Shaping a minibinder against a DUF35 domain-containing protein

A phenylalanine sits in a loop of our target, beside a set of strands that offer both nonpolar side chains and backbone hydrogen bonds. The target is a DUF35 domain-containing protein from Halioxenophilus aromaticivorans, and our design is an 85-residue minibinder.

The target sequence is: MSLLESIWLKNLEQGTMQLPRCQQCQGWNWYPLPACKHCQSLDLEWQVVKPEGRVYSWTRVHRNFSGHTMPCIPYIVGIIEITDAPDVRIPCYFMNREDSEPTINSLVQLLPCRVDGRLFWGFQV

The starting binder is: GKKYSFSFLPRRGSKTLRVYFEYEYDPETNRLIIDIYEVEAENPRLEFRIIQLILEAAANARDTGNPEAFTDNLRERLNLLLFFQ

Predicted complex (target, then binder):
Amino acid sequence: MSLLESIWLKNLEQGTMQLPRCQQCQGWNWYPLPACKHCQSLDLEWQVVKPEGRVYSWTRVHRNFSGHTMPCIPYIVGIIEITDAPDVRIPCYFMNREDSEPTINSLVQLLPCRVDGRLFWGFQV
Amino acid sequence: GKKYSFSFLPRRGSKTLRVYFEYEYDPETNRLIIDIYEVEAENPRLEFRIIQLILEAAANARDTGNPEAFTDNLRERLNLLLFFQ
Repeated sequence: MSLLESIWLKNLEQGTMQLPRCQQCQGWNWYPLPACKHCQSLDLEWQVVKPEGRVYSWTRVHRNFSGHTMPCIPYIVGIIEITDAPDVRIPCYFMNREDSEPTINSLVQLLPCRVDGRLFWGFQV
Repeated sequence: GKKYSFSFLPRRGSKTLRVYFEYEYDPETNRLIIDIYEVEAENPRLEFRIIQLILEAAANARDTGNPEAFTDNLRERLNLLLFFQ
């Protein structure tokens, strides 16, 4: 696990959403890598954002993750466009009852959730 | 709408990256409806990232009005992930 992945997971454990922000071009970055995806600067700082956004896309998944048993198959994963950091989209577990689906472009709140010992950012209306 | 499938399998001698899903384009809603049946990477922490790549490619096809480019776009993204894995 890279240092950057560790920071993401530590922040998730604390319920704090932080994203890398390039100090040269002010662009937000996801997935965490050593260089800014926009301008290649190494000058990235983790900054707090509100854990909220809009549903950009979603899918049903019919398979357990490696080494984990999901409580319900299929389950839904969505990518959520973060309001404070436009163009950043975060994959999140849909915290749903089995008979509901997220709505594209709806405003959602992001929360940490634990599913079979694995921690995710989840989303709900 | 017709239902299609997508497969991405490891090449001989390369790192494991396995993806299988079925999809359908609904022209009335301009949506790619996707059901994922296999996602596996050598580093299991990348499974969620692979799902994101599928959804980004689907959203790009939706937003550009070019659903026929969906699978080519996705293969390119998966090849980059495999290269850096």

All structures and effects here are computed predictions, untested by experiment.

The binder's third strand pairs with the target's backbone at Arg60 and His62. Its first helix lies across the neighbouring surface, from target Phe65, our loop phenylalanine, over Val77, Ile79 and Pro91 to Tyr56. Each round makes two substitutions in the baseline, the best binder so far, so each outcome belongs to the pair.

We begin with Glu40Pro and Phe48Ala, which are expected to hurt badly. In the helix, Phe48 rests against target Phe65, Val77, Pro91 and Phe120, and alanine keeps none of these contacts. Position 40, on the strand, has no lasting target contact either way. The emptied hydrophobic patch is a likely cause, though proline may also distort the strand.

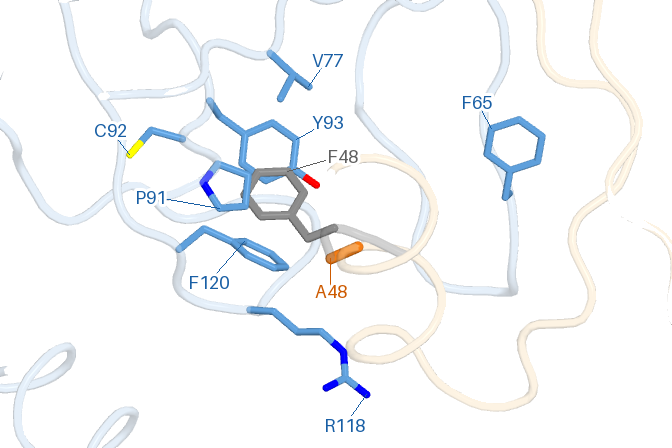
Phe48Ala, with the old side chain gray, the new one orange, and target residues including Phe65, Pro91 and Phe120 blue. Here and below, any dashes link polar atoms that lie close in one sampled model; the text follows the consensus of the predictions, so the two can differ.

Round two brings Ile36Ala and Glu38Leu to the strand, and the expected harm is large. Alanine keeps the backbone pairing and still touches target Val61, but falls short of Thr59. Leucine lies against target Arg63 without the charge for glutamate's salt bridge. Either loss could matter.

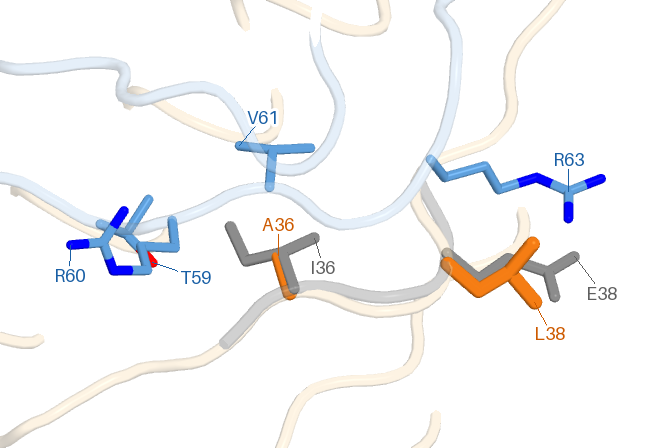
Ile36Ala and Glu38Leu beside target Thr59, Val61 and Arg63.

Val39Trp and Ile51Asn come next, and are expected to hurt severely. The variant cannot be placed reliably on the target, so we have only the old contacts. Ile51, in the helix, meets target Phe65 and Val77, probably poor company for a polar amide. Val39 has no regular target partner, but a bulky tryptophan could disturb the binder's own fold.

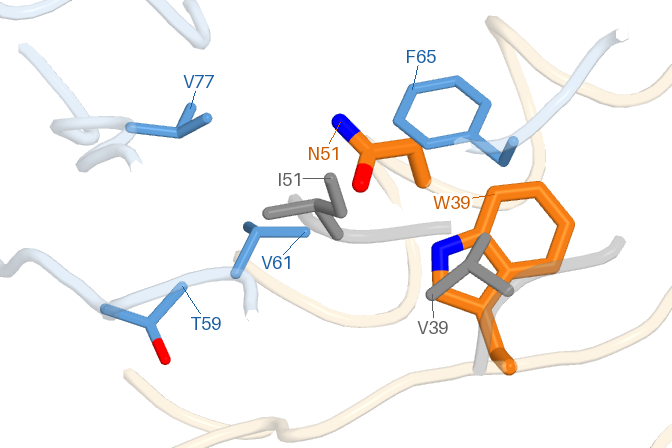
Ile51Asn and Val39Trp with target Val61, Phe65 and Val77.

In round four, Asp35Ser with Leu55Thr is expected to hurt. On the strand, serine gives up aspartate's hydrogen bond to target His62. In the helix, Leu55 spreads over target Ser57, Trp58, Thr59, Gly78 and Ile79. The shorter, more polar threonine loses Gly78 and presumably fills this hollow less well.

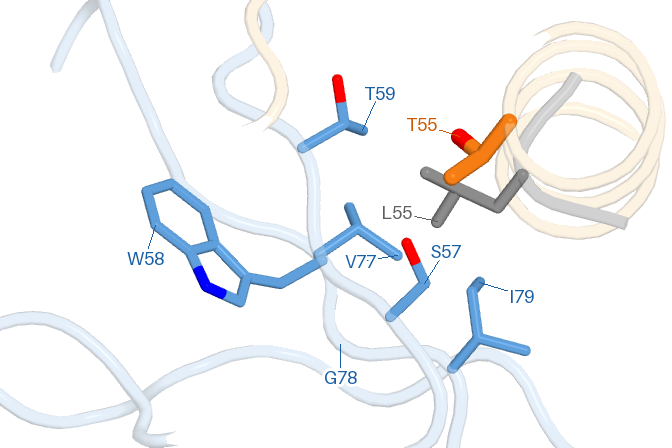
Leu55Thr among target Ser57, Trp58, Thr59, Gly78 and Ile79.

Now take Ile36Val and Ala59Ile, a pair expected to hurt. Valine is just one carbon smaller than isoleucine, yet like alanine it loses target Thr59, and binder Ile34 stops resting there too. Position 36 seems to need isoleucine's reach. At helix position 59, the added bulk finds no partner beyond target Tyr56.

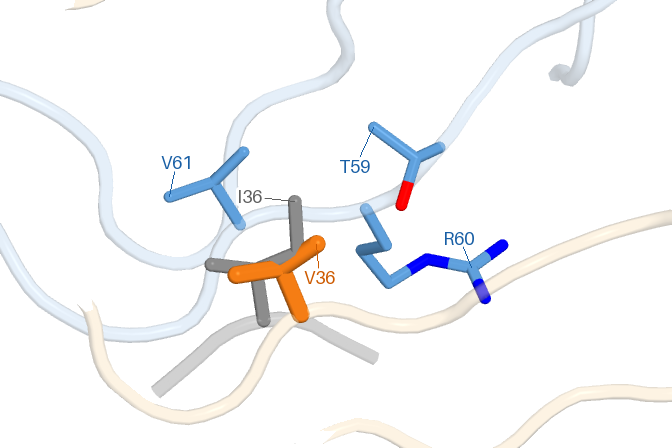
Ile36Val alongside target Thr59, Arg60 and Val61.

Round six puts Pro44Ala and Arg45Glu at the start of the helix, where they are expected to hurt. Ala44 reaches target Phe65, and the charge reversal moves position 45's salt bridge from target Glu5 to Arg118. The cost may lie farther off: binder Ile34 loses its backbone pairing with target Arg60, and the helix loses some contact with target Gly78 and Ile79.

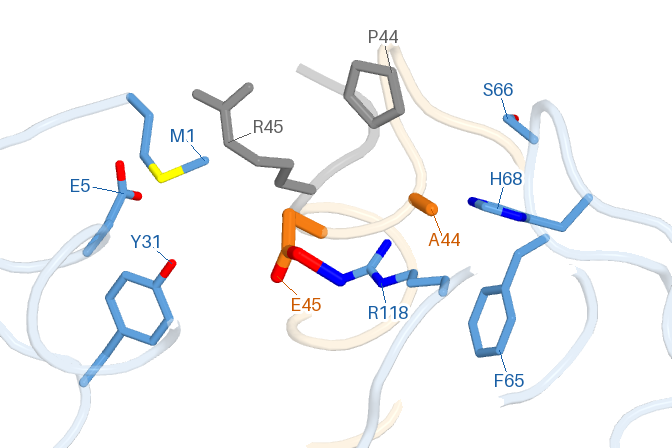
Arg45Glu and Pro44Ala with target Glu5, Phe65 and Arg118.

With Gln52Pro and Leu55Ala, the expected damage is heavy. No trustworthy arrangement of the complex emerges. In the baseline, Gln52 touches target Ile79 and Pro91 and hydrogen bonds to the backbone of Arg89. Proline may well break the helix here, while alanine removes most of the broadly engaged Leu55 side chain.

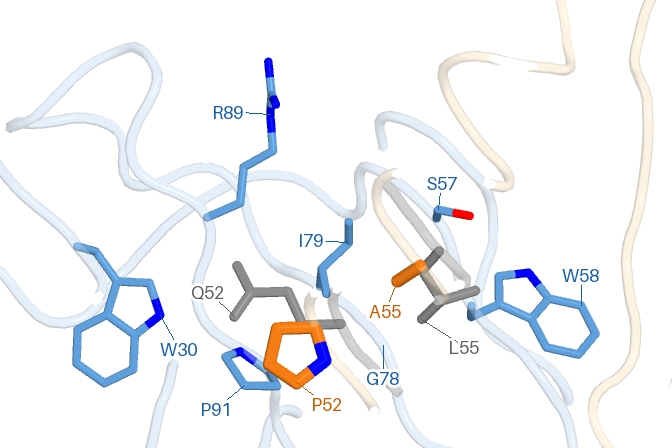
Leu55Ala and Gln52Pro, with the variant laid onto the earlier design's pose, near target Trp58, Ile79, Arg89 and Pro91.

Round eight tries Tyr37Asp and Val39Ile on the strand, and they are expected to hurt. Tyrosine leans on target His62, which aspartate only grazes. Ile39 gains target Phe65, but binder Ile34 loses its packing against target Thr59 and its pairing with Arg60, suggesting a less securely seated strand.

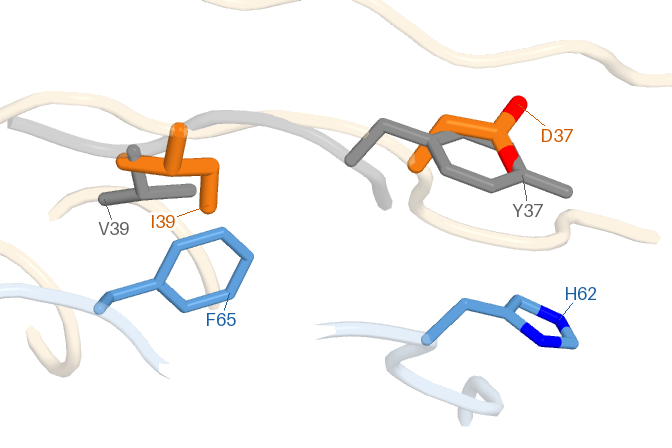
Tyr37Asp and Val39Ile next to target His62 and Phe65.

Asp35Asn and Ala59Leu, in round nine, are likewise expected to hurt. Although shaped like aspartate, asparagine loses target His62, so the charge may matter. Leucine only brushes target Tyr56, and binder Ile36 slips from target Thr59 and Val61 toward Phe65.

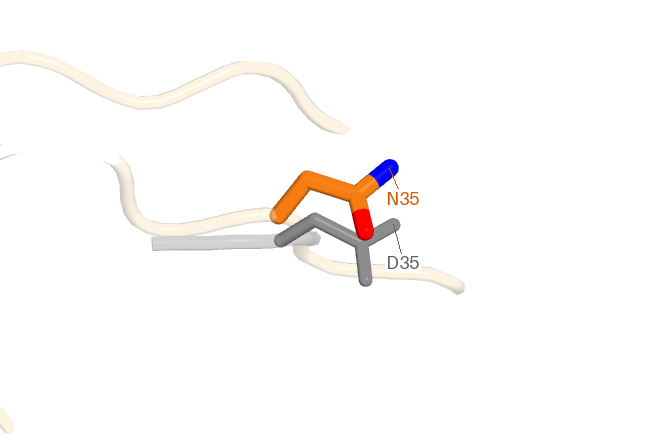
Asp35Asn, with the old binder laid onto the new pose and no target residue near enough to draw.

Round ten combines Phe48Tyr and Gln52Arg, which together are expected to hurt. Tyrosine keeps target Phe65 and hydrogen bonds to Tyr93, but leaves Val77, Pro91 and Phe120. Arginine gives up glutamine's contacts and brings a positive charge close to target Arg89. Poorer burial and charge repulsion are both plausible costs.

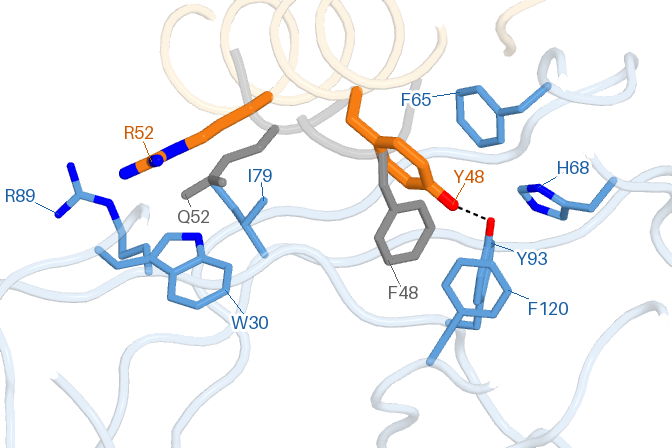
Phe48Tyr and Gln52Arg with target Phe65, Arg89, Tyr93 and Phe120.

Next, Val39Ala in the strand and Leu46Val in the helix are expected to hurt. Neither position holds a lasting contact with the target, before or after, so the contacts leave this unexplained. Our baseline is still the starting design.

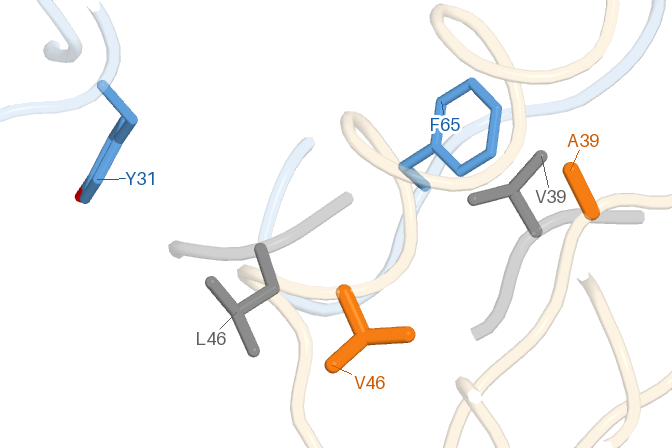
Val39Ala and Leu46Val, shown with target Tyr31 and Phe65.

In round twelve, Glu38Asp with Phe48Ile is expected to help. The shorter aspartate keeps the salt bridge to target Arg63 and also nestles against it, while binder Glu40 gains a bridge to the same arginine. Isoleucine lets go of target Val77 but holds Phe65, Pro91 and Phe120. Set beside alanine and tyrosine, this suggests that position 48 needs nonpolar bulk and can do without a ring. Both substitutions enter the baseline.

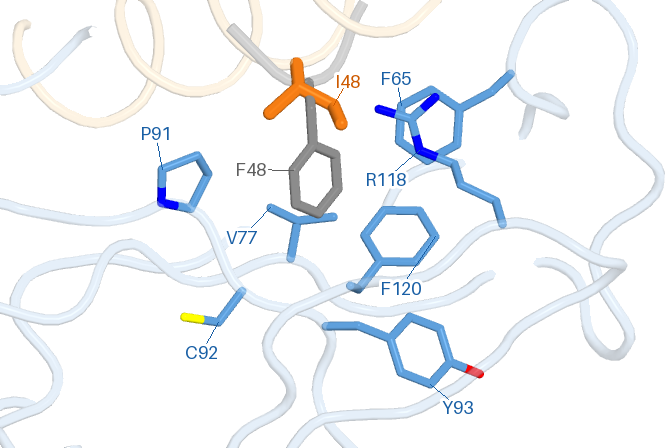
Phe48Ile amid target Phe65, Val77, Pro91 and Phe120.

Glu47Arg and Gln52Ile, made in the helix of this new baseline, are expected to hurt. Glu47 hydrogen bonds to both the side chain and backbone of target Ser66, whereas arginine bonds to the backbone of Phe65. Ile52 touches target Trp30 and Pro91, but its side chain cannot hydrogen bond to the Arg89 backbone. The new contacts apparently fail to repay the lost polar ones.

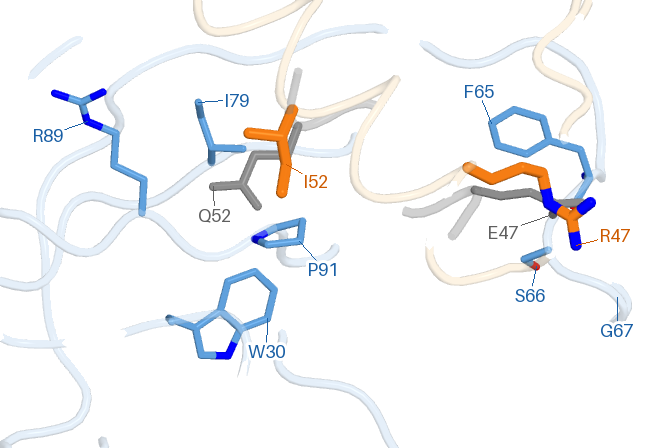
Gln52Ile and Glu47Arg with target Trp30, Phe65, Ser66 and Arg89.

Round fourteen pairs Arg45Glu with Ala59Gly, and they are expected to help. Glu45 again trades target Glu5 for Arg118, and this time the retained binder Pro44 settles against that arginine too. Gly59 and its neighbour Asn60 both make backbone hydrogen bonds to target Tyr56, and binder Leu55 gains target Val77. Removing the methyl group may let the helix sit closer. Since Arg45Glu also appears in round six, with another partner and baseline, we cannot call it helpful alone. Both substitutions are carried forward.

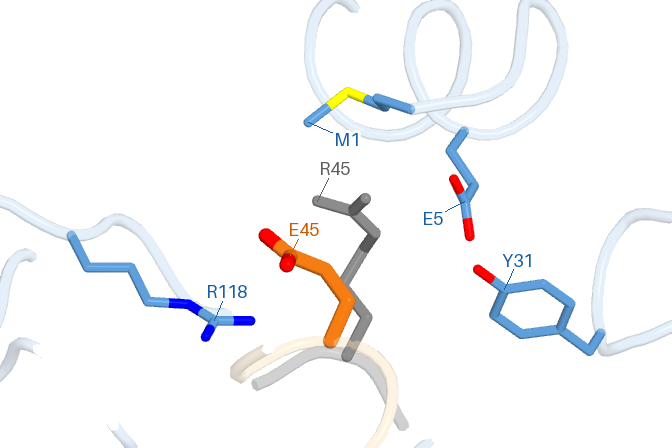
Arg45Glu with target Glu5, Tyr31 and Arg118.

Then come Ile51Val and Glu56Tyr, expected to hurt a great deal. Valine keeps target Phe65 but no longer reaches Val77. Farther along the helix, tyrosine lies against target Ile79 and Arg89 and bonds to the arginine's backbone, at the price of glutamate's salt bridge. Lost reach and lost charge may both contribute.

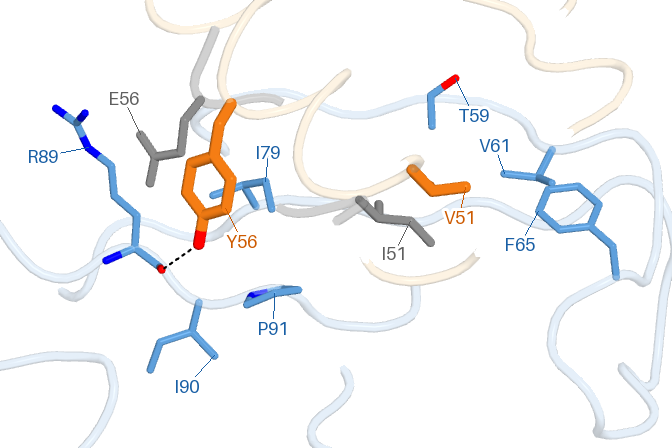
Glu56Tyr and Ile51Val near target Phe65, Ile79 and Arg89.

In round sixteen, Glu56Leu and Ala58Gln are expected to hurt. Gln58 adds contact with target Ser57 and a hydrogen bond to the backbone of Trp58. Leucine, however, loses target Ile79 and, like tyrosine, touches Arg89 without balancing its charge. That again points toward an acid at position 56.

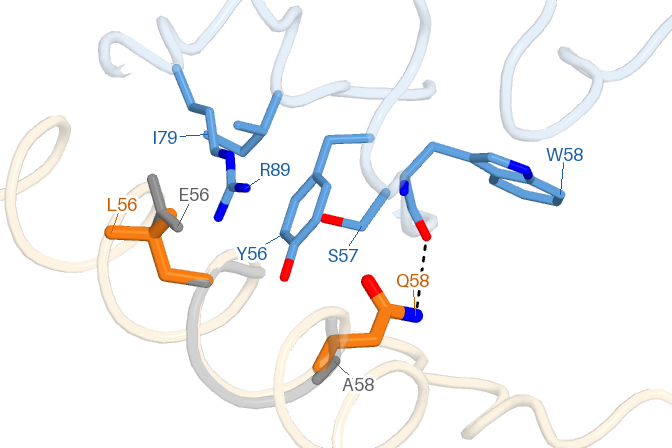
Glu56Leu and Ala58Gln beside target Ser57, Trp58, Ile79 and Arg89.

For Ile36Lys with Arg62Lys, the expected harm is severe. Lys36 keeps the backbone pairing with target His62 but loses Thr59, Arg60 and Val61, and the binder shifts on the target. A charge probably sits poorly where isoleucine was tucked in. In the binder's helix, Lys62 drops arginine's hydrogen bond to the backbone of target Tyr56.

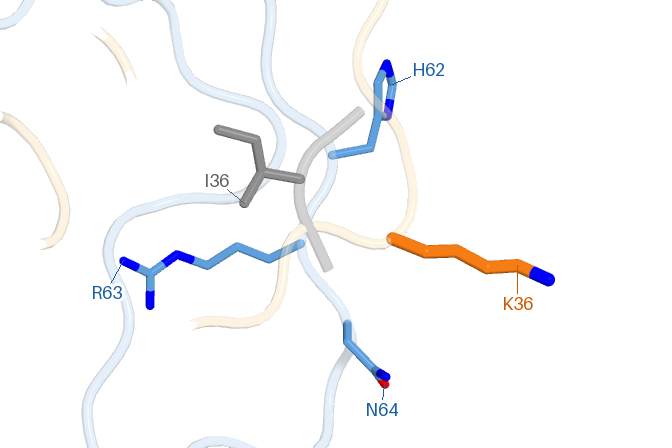
Ile36Lys, with the old binder laid onto the new pose, near target His62, Arg63 and Asn64.

Round eighteen introduces Tyr37Trp and Ile51Tyr, which are expected to hurt. Tryptophan preserves the contact with target His62. Tyr51 touches target Val61 and Val77 and hydrogen bonds to Tyr75, but leaves Phe65, while binder Glu40 loses its bridge to target Arg63. The larger rings may be nudging their neighbours out of place.

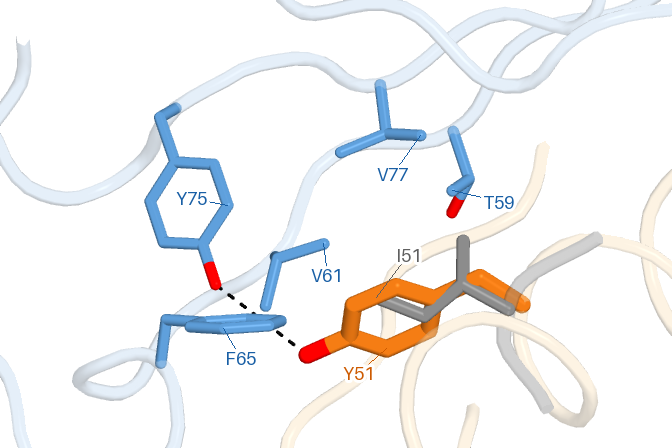
Ile51Tyr among target Val61, Phe65, Tyr75 and Val77.

The best design is therefore the baseline from round fourteen. It carries Glu38Asp, Arg45Glu, Phe48Ile and Ala59Gly, which together are expected to help greatly relative to the start, and its interface is predicted with confidence.

Its sequence is: GKKYSFSFLPRRGSKTLRVYFEYEYDPETNRLIIDIYDVEAENPELEIRIIQLILEAAGNARDTGNPEAFTDNLRERLNLLLFFQ

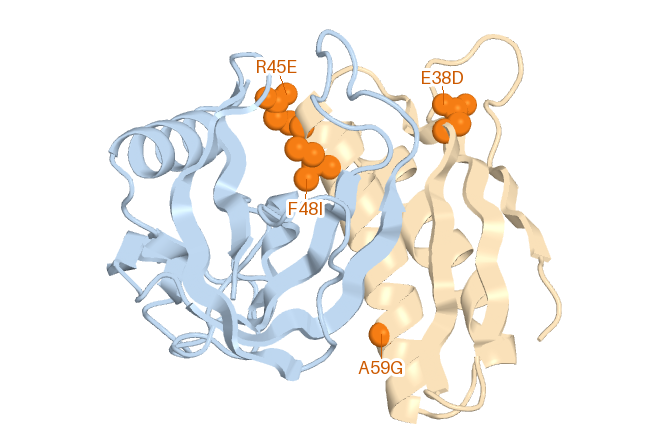
The whole final complex, with the target pale blue, the binder pale orange and the side chains that differ from the start as orange spheres.

So what does this target want? Bearing in mind that every substitution comes with a partner, the predictions favor a binder strand paired with target Arg60 and His62 through Ile34 and Ile36, with a full-length isoleucine at 36. They favor aspartate at 35 and tyrosine at 37 for target His62, and acids at 38 and 40 for target Arg63.

On the binder's helix, they favor aliphatic Ile48, Ile51 and Leu55 over the target surface around Phe65, Val77, Ile79 and Pro91. Polar residues frame this core: Glu45, Glu47, Gln52 and Glu56 face target Arg118, Ser66, the Arg89 backbone and the Arg89 side chain, respectively. Near target Tyr56, the preference is for a tiny residue at 59 and arginine at 62.

The predictions argue against shrinking the core residues or making them polar, placing proline within the strand or mid-helix, adding bulk at 59, and meeting target Arg89 with a positive charge or without its acidic partner.